User: The target is a DUF2087 domain-containing protein from an unclassified Sphingopyxis: MVRSGPAALFGRLSTLLRNIAPGTNRNDQVMALIAACISEGVVTKREIIAVTGLLGFKRYHVTQHLDYGVGHDRASGLWRRNRDGSYSLFA

The starting nanobody, numbered sequentially along its chain, is: QVQLQESGGGLVQPGGSLRLSCAASGSISSIEFAGWYRQAPGKQREPVAISITESRTLYAEPVKGRFTISRDNAQNKVYLQMNSLKPEDTAVYYCWLQFVGSDDSSWGQGTQVTVSS

Modelled complex:
């Protein structure tokens, strides 16, 4: 799989935020944004907090949802926390 | 309790350079994250660059290779070196900082950059 480099990340994340329907609550926006970060190779808690912070989301809110979404499979969570501290989406 | 002041903007010809500075004052700890965003008239703000660590930086595609974010953690200052400026870089530029131990980030009032013949 070929991904655009990190430089395209901000464009894709901004487009995601614009395309979320008006009235989508802030919690759902944060979860979608976190998943998008992980999908684009922004995979550690520190990196995710930094990128989402620049996009206008508070550290506490992002951390809470990142931790909330952790599971061991697609039925139990939105992403896994790996031993090295990175996060991965489920296949 | 934290105030950020951007400086270094101005009018410059296409192909020119500017260096933006952001100084933090008030009740501050060390900088954890630093970034810049910009907003042109009639457009939504867009991220420009972020410094996650001293060696981990990300740039928006339109500025990659032309802009460089850097920081001086000892002085709590952040910089954006802007080279090869184009008319489409015209915008108000805002710095953004998040400090160690803070749940909130801070950003400043902005500095105008105008690239025009």
């Amino acid at each position: 799989m070929v991904r655009s480099g990190p430089a395209a990340l901000f464009g894709r994340l901004s487009t995601l935020l614009r395309n979320i329907a008006p009235g989508t609550n802030r919690n759902d926006q944060v979860m979608a944004l976190i998943a998008a970060c992980i999908s684009e190779g922004v995979v550690t808690k520190r990196e995710i907090i930094a990128v989402t912070g620049l996009l206008g989301f508070k550290r506490y809110h992002v951390t809470q949802h990142l931790d909330y979404g952790v599971g061991h499979d697609r039925a139990s969570g939105l992403w896994r926390r790996n031993r090295d501290g990175s996060y991965s989406l489920f296949a | 309790q934290v105030q950020l002041q951007e400086s270094g903007g101005g009018l410059v010809q296409p192909g020119g350079s500017l260096r933006l500075s952001c100084a933090a004052s008030g009740s501050i700890s060390s900088i954890e994250f630093a970034g810049w965003y910009r907003q042109a008239p009639g457009k939504q703000r867009e991220p420009v660059a972020i410094s996650i660590t001293e060696s981990r930086t990300l740039y928006a595609e339109p500025v990659k290779g032309r802009f460089t974010i850097s920081r001086d953690n000892a002085q709590n200052k952040v910089y954006l070196q802007m080279n090869s400026l184009k008319p489409e870089d015209t915008a108000v530029y805002y710095c953004w900082l998040q400090f160690v131990g803070s749940d909130d980030s801070s950003w400043g009032q902005g500095t105008q950059v105008t690239v025009s013949s």

Advisor: All structures and binding changes here are computed predictions, not measurements.

User: The first step is W96L, in the binder's CDR3, where the tryptophan rests against target G53 and L54. Does this swap make the binder less effective?

Advisor: Yes, it is predicted to be far less effective, so W96 stays. No reliable binding pose emerges. Leucine probably cannot cover the surface that a broad ring reaches beside a glycine.

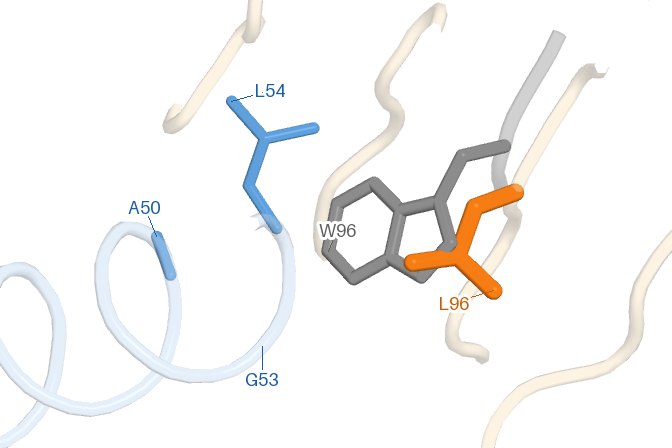
W96L near target A50, G53 and L54, with the old side chain gray, the new one orange and target residues blue. Dashes in these pictures mark polar contacts in a single prediction; only those that persist from model to model count as bonds in the text.

User: R56 in CDR2 forms a salt bridge with target E47. Gain, loss or no change from R56Y?

Advisor: A large predicted loss, with the binder's placement uncertain. Neutral tyrosine cannot replace the charge pair, which may be an anchor.

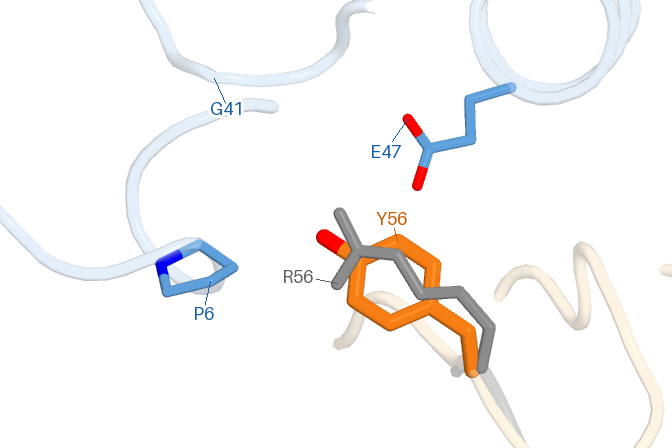
R56Y laid onto the earlier design's pose, with target P6, G41 and E47.

User: T53 in CDR2 just grazes target R46. What's T53S likely to do to binding?

Advisor: Likely nothing much, and T53 stays. Serine makes no lasting contact with the target, suggesting that threonine's extra methyl contributes little.

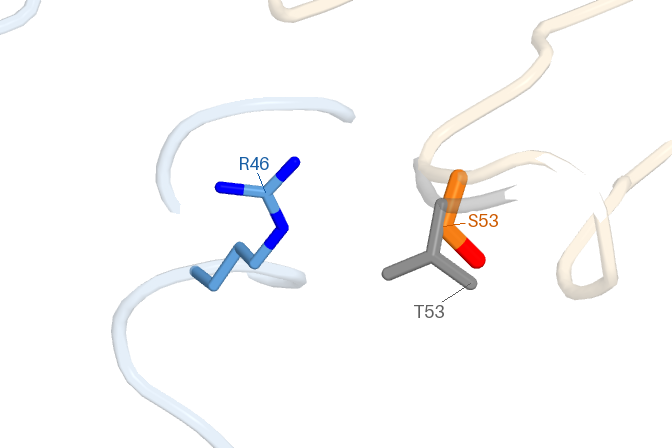
T53S beside target R46.

User: G35 in CDR1 lightly brushes target L54. Does G35W weaken binding?

Advisor: Yes, severely, according to the prediction, which finds no convincing complex. There is probably no room for a bulky ring here.

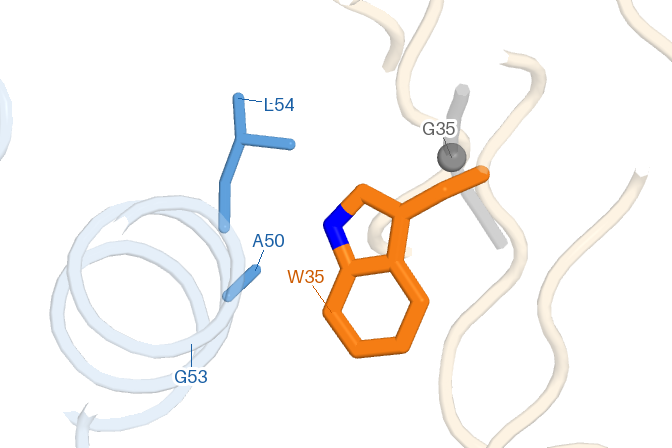
G35W with target A50, G53 and L54.

User: I52 in CDR2 lies against target E47 and A50, and its backbone hydrogen-bonds to R46. Gain, loss or no change from I52E?

Advisor: A heavy computed loss, with no dependable pose. Glutamate likely spoils the nonpolar packing while bringing a negative charge next to the target's acidic E47.

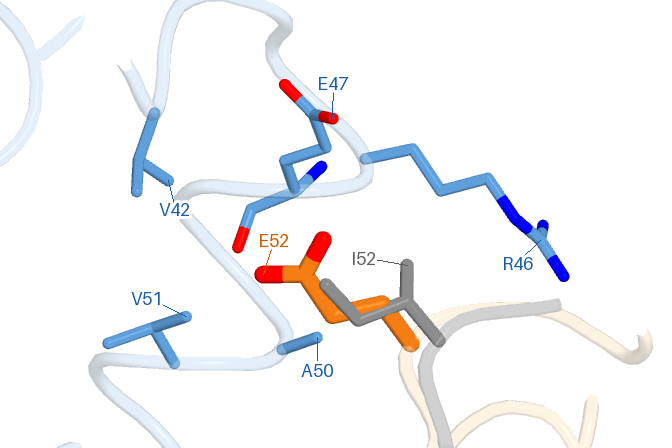
I52E laid onto the earlier design's pose, near target R46, E47 and A50.

User: Back to binder R56, the partner of target E47. What's R56G likely to do?

Advisor: Likely diminish binding greatly, and the docking is again uncertain. Both a large and a tiny neutral replacement fare badly, which points to the lost positive charge.

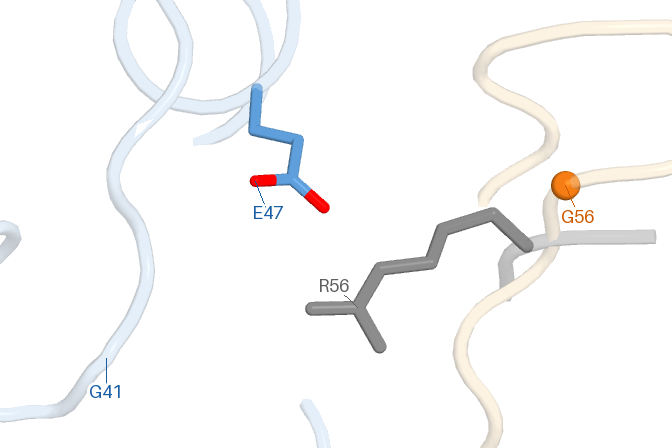
R56G with target G41 and E47.

User: Q98 in CDR3 makes only glancing contact with target R59. Does Q98M render the binder less effective?

Advisor: No, it is predicted to be more effective, and Q98M enters the working design. Methionine lightly touches target I49, G53 and R59. Binder D103 gains a backbone-to-backbone hydrogen bond with target R59, while binder I52 loses its bond to target R46. A flexible nonpolar chain may suit this spot and help CDR3 settle.

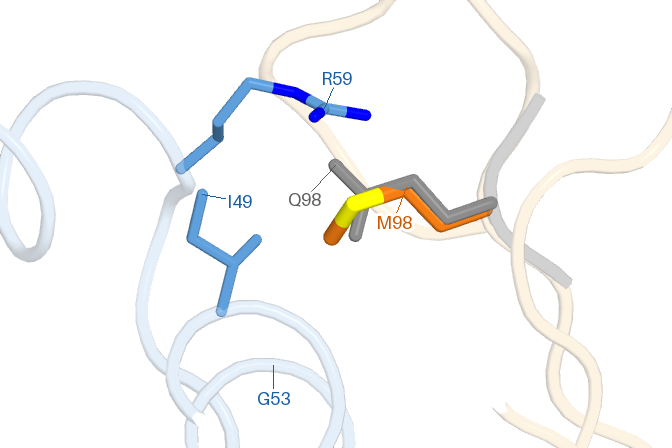
Q98M among target I49, G53 and R59.

User: Y59 in CDR2 skims target P6, A7 and F10. Gain, loss or no change from Y59R?

Advisor: A predicted loss, so Y59 stays. Arginine still skims A7 and F10, and binder A60 now packs against that phenylalanine. These contacts don't clearly explain the loss, though a charge may suit this nonpolar patch poorly.

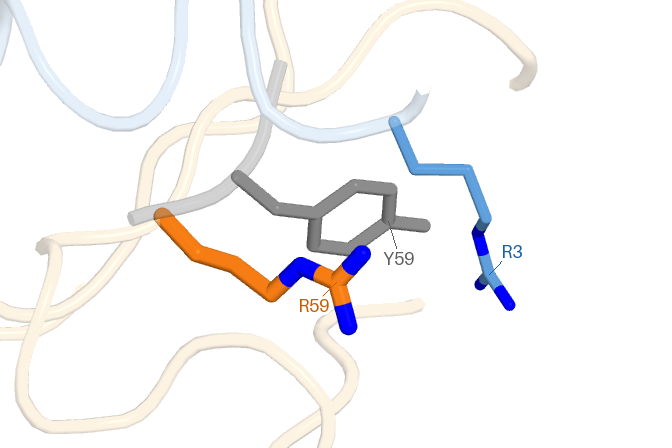
Y59R with target R3.

User: D103 in CDR3 pairs its backbone with that of target R59 and leans on Y60. What's D103G likely to do?

Advisor: Likely diminish binding sharply, leaving no trustworthy pose. Glycine can still form backbone hydrogen bonds, so the cause may be lost side-chain contact or a floppier loop.

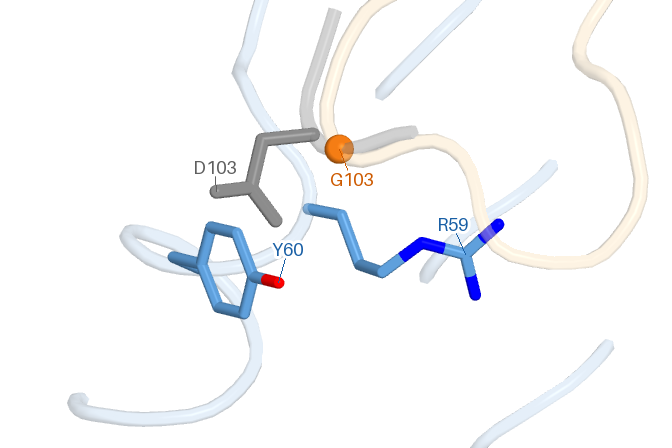
D103G beside target R59 and Y60.

User: Binder M98 sits lightly against target I49, G53 and R59. Does M98D weaken binding?

Advisor: Yes, predicted binding is weaker, and M98 stays. Aspartate forms a salt bridge with target R59, but binder S102 and D103 lose their backbone hydrogen bonds to that arginine. The new charge pair seems to compete with a more useful arrangement.

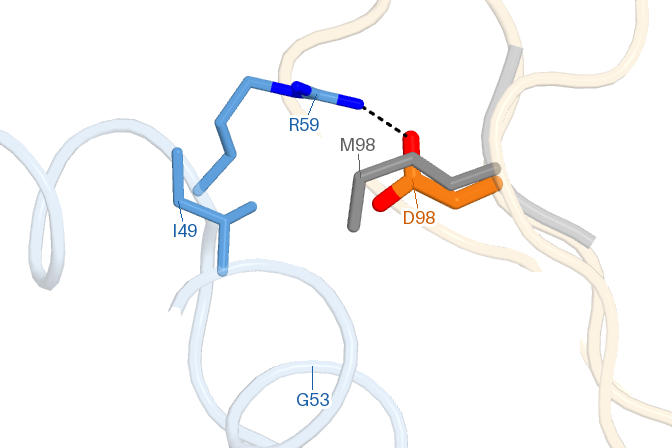
M98D among target I49, G53 and R59.

User: S102 in CDR3 hydrogen-bonds through its backbone to target R59. Gain, loss or no change from S102D?

Advisor: A predicted gain, so S102D joins Q98M in the working design. The backbone bond persists, and binder D104 adds packing against target K58. The new side chain has no direct partner, but its negative charge may complement the target's K58 and R59 from a distance, or steady the loop.

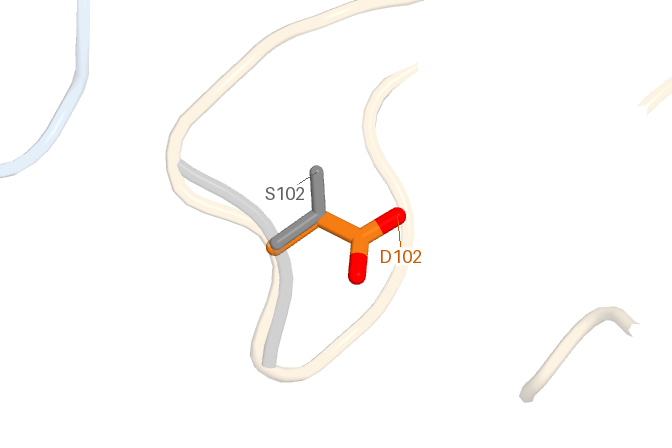
S102D, with no target residue close enough to be drawn.

User: D104 in CDR3 both packs against and forms a salt bridge with target K58. What's D104Y likely to do?

Advisor: Likely diminish binding, so D104 remains. Tyrosine finds no stable contact with the target, presumably because it lacks the charge that attracts the lysine.

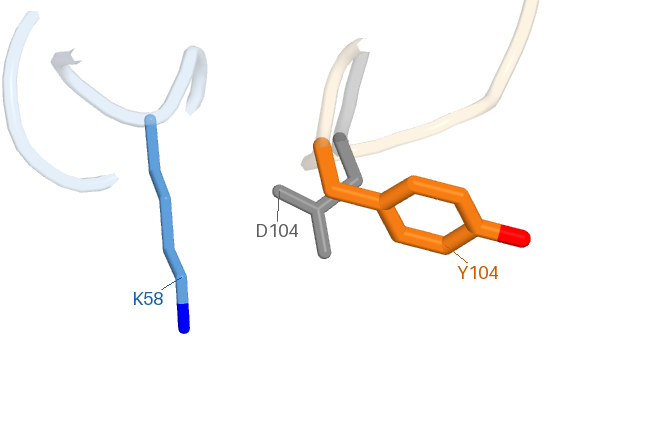
D104Y beside target K58.

User: E32 in CDR1 forms salt bridges with target R46 and R59. Does E32D make the binder less effective?

Advisor: No, it is modelled as about equally effective, and E32 stays. Aspartate bridges the same arginines, whose long side chains can probably adjust to a shorter acid.

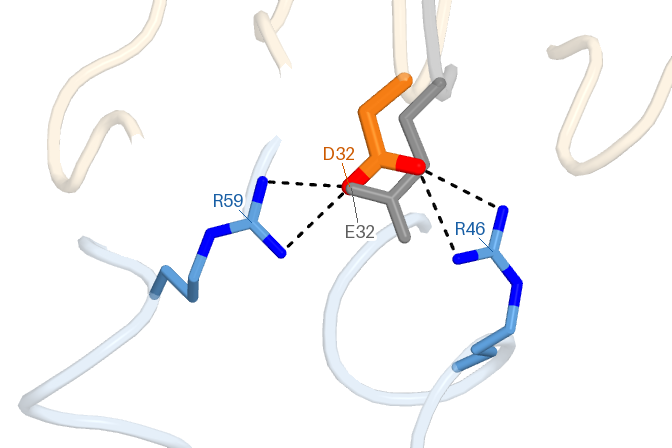
E32D with target R46 and R59.

User: F33 in CDR1 nestles against target R46, I49 and A50. Gain, loss or no change from F33T?

Advisor: A large computed loss, without a credible bound arrangement. Threonine is probably too small and polar to cover this stretch of helix.

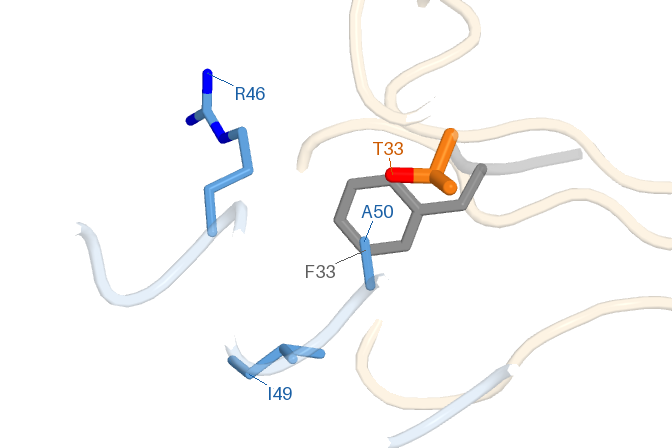
F33T with target R46, I49 and A50.

User: Returning to binder E32, which bridges target R46 and R59, what's E32G likely to do?

Advisor: Likely diminish binding drastically, and the binder cannot be placed reliably. Since aspartate is tolerated, the negative charge appears to matter more than the exact length.

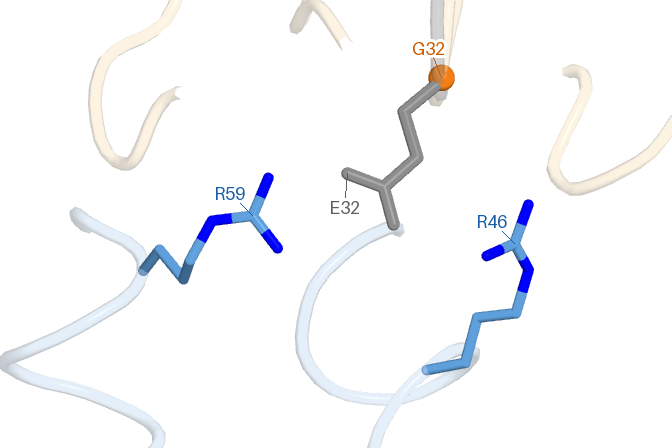
E32G laid onto the earlier design's pose, with target R46 and R59.

User: I50 in CDR2 contacts target F10, A50 and L54. Does I50L weaken binding?

Advisor: No, it is predicted to strengthen it, and I50L joins the working design. Leucine keeps those contacts and also reaches target V51. It is the same size but branches farther from the backbone, which seems to fit this hydrophobic patch better.

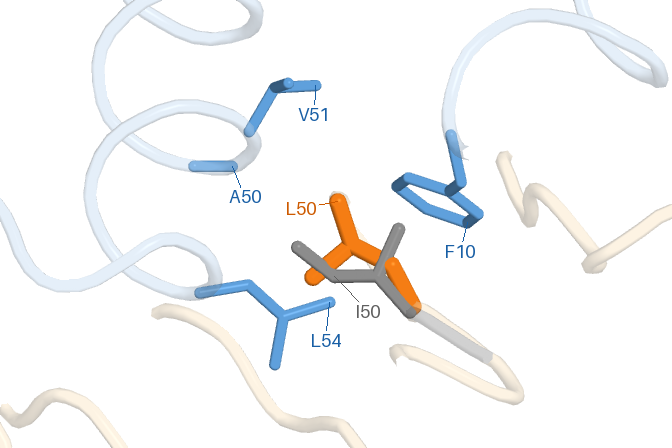
I50L among target F10, A50, V51 and L54.

User: Binder F33 again, lying against target R46, I49 and A50: gain, loss or no change from F33M?

Advisor: A steep predicted loss, with no well-defined pose. As neither threonine nor nonpolar methionine can stand in, the flat aromatic ring probably matters.

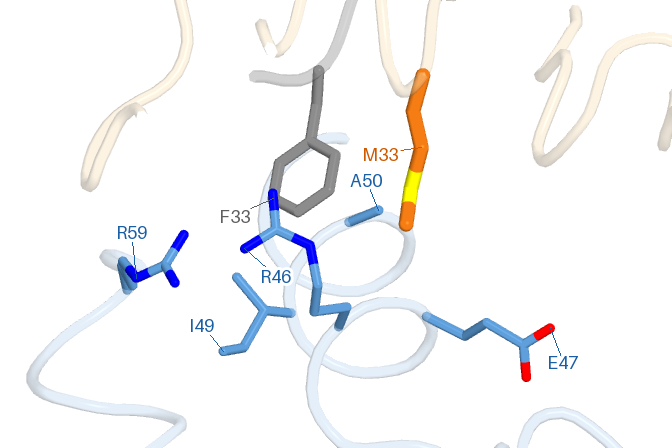
F33M near target R46, I49, A50 and R59.

User: Binder L50 covers target F10, A50, V51 and L54. What's L50N likely to do?

Advisor: Likely diminish binding greatly, so L50 stays. Asparagine retains target F10 and L54 but loses A50 and V51. Binder R56 gains a hydrogen bond to the target's G41 backbone, and binder W96 gains one to the target's G53 backbone, plus packing against A50. These apparently cannot offset placing a polar amide in a greasy patch.

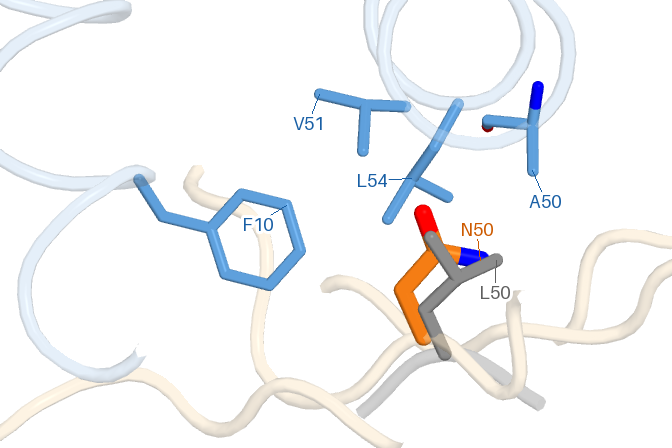
L50N among target F10, A50, V51 and L54.

User: Binder D103 now rests on target K58 and Y60 and hydrogen-bonds to the backbones of R59 and Y60. Does D103E make the binder less effective?

Advisor: Yes, it is expected to be less effective, so D103 stays. Glutamate keeps the backbone pairing with target R59 and the Y60 contacts, but loses the K58 packing and its side-chain bond to R59's backbone. Elsewhere, binder P47 picks up target L55, and binder D104 regains a salt bridge with target K58. The longer acid probably fits the target's backbone less precisely.

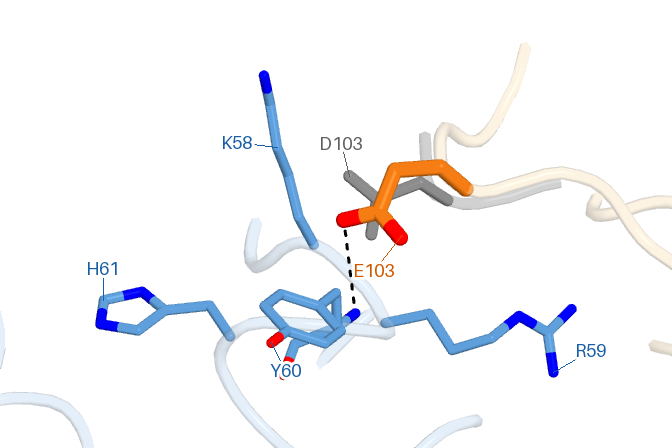
D103E with target K58, R59, Y60 and H61.

User: Which design comes out best overall?

Advisor: The one carrying I50L, Q98M and S102D: QVQLQESGGGLVQPGGSLRLSCAASGSISSIEFAGWYRQAPGKQREPVALSITESRTLYAEPVKGRFTISRDNAQNKVYLQMNSLKPEDTAVYYCWLMFVGDDDSSWGQGTQVTVSS

It is predicted to bind far better than the starting nanobody, with moderate confidence in the modelled interface.

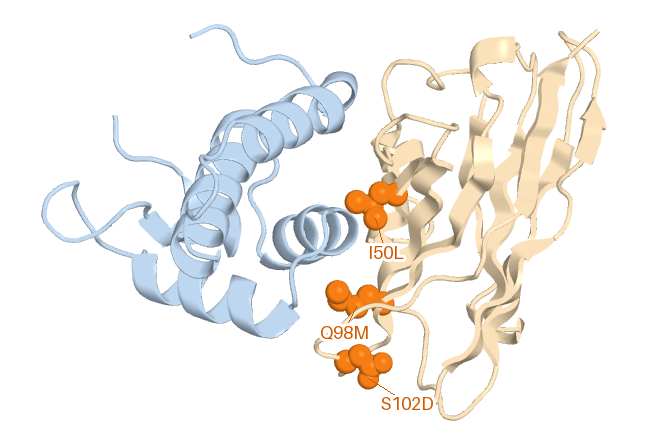
The whole final complex, target pale blue and binder pale orange, with side chains that differ from the start as orange spheres.

User: What does this target want from a binder?

Advisor: The predictions favor closely fitted nonpolar side chains against the target's helices, around F10, I49, A50, V51, G53 and L54. On the binder, that means aromatic rings at 33 and 96, leucine at 50, isoleucine at 52 and methionine at 98.

Around that core, they favor complementary charges: an acid of either length at binder position 32 for target R46 and R59, arginine at 56 for target E47, and aspartates at 102 to 104 along target K58 to Y60. The CDR3 backbone hydrogen bonds to target R59 appear worth preserving, as does the short reach of binder D103.

They argue against bulk at binder position 35, shrinking the aromatics, polar or charged replacements at 50 and 52, arginine at 59, and removing the charges at 32, 56, 103 or 104. Even a new salt bridge, as with aspartate at 98, can lower predicted binding when existing hydrogen bonds are lost along the way.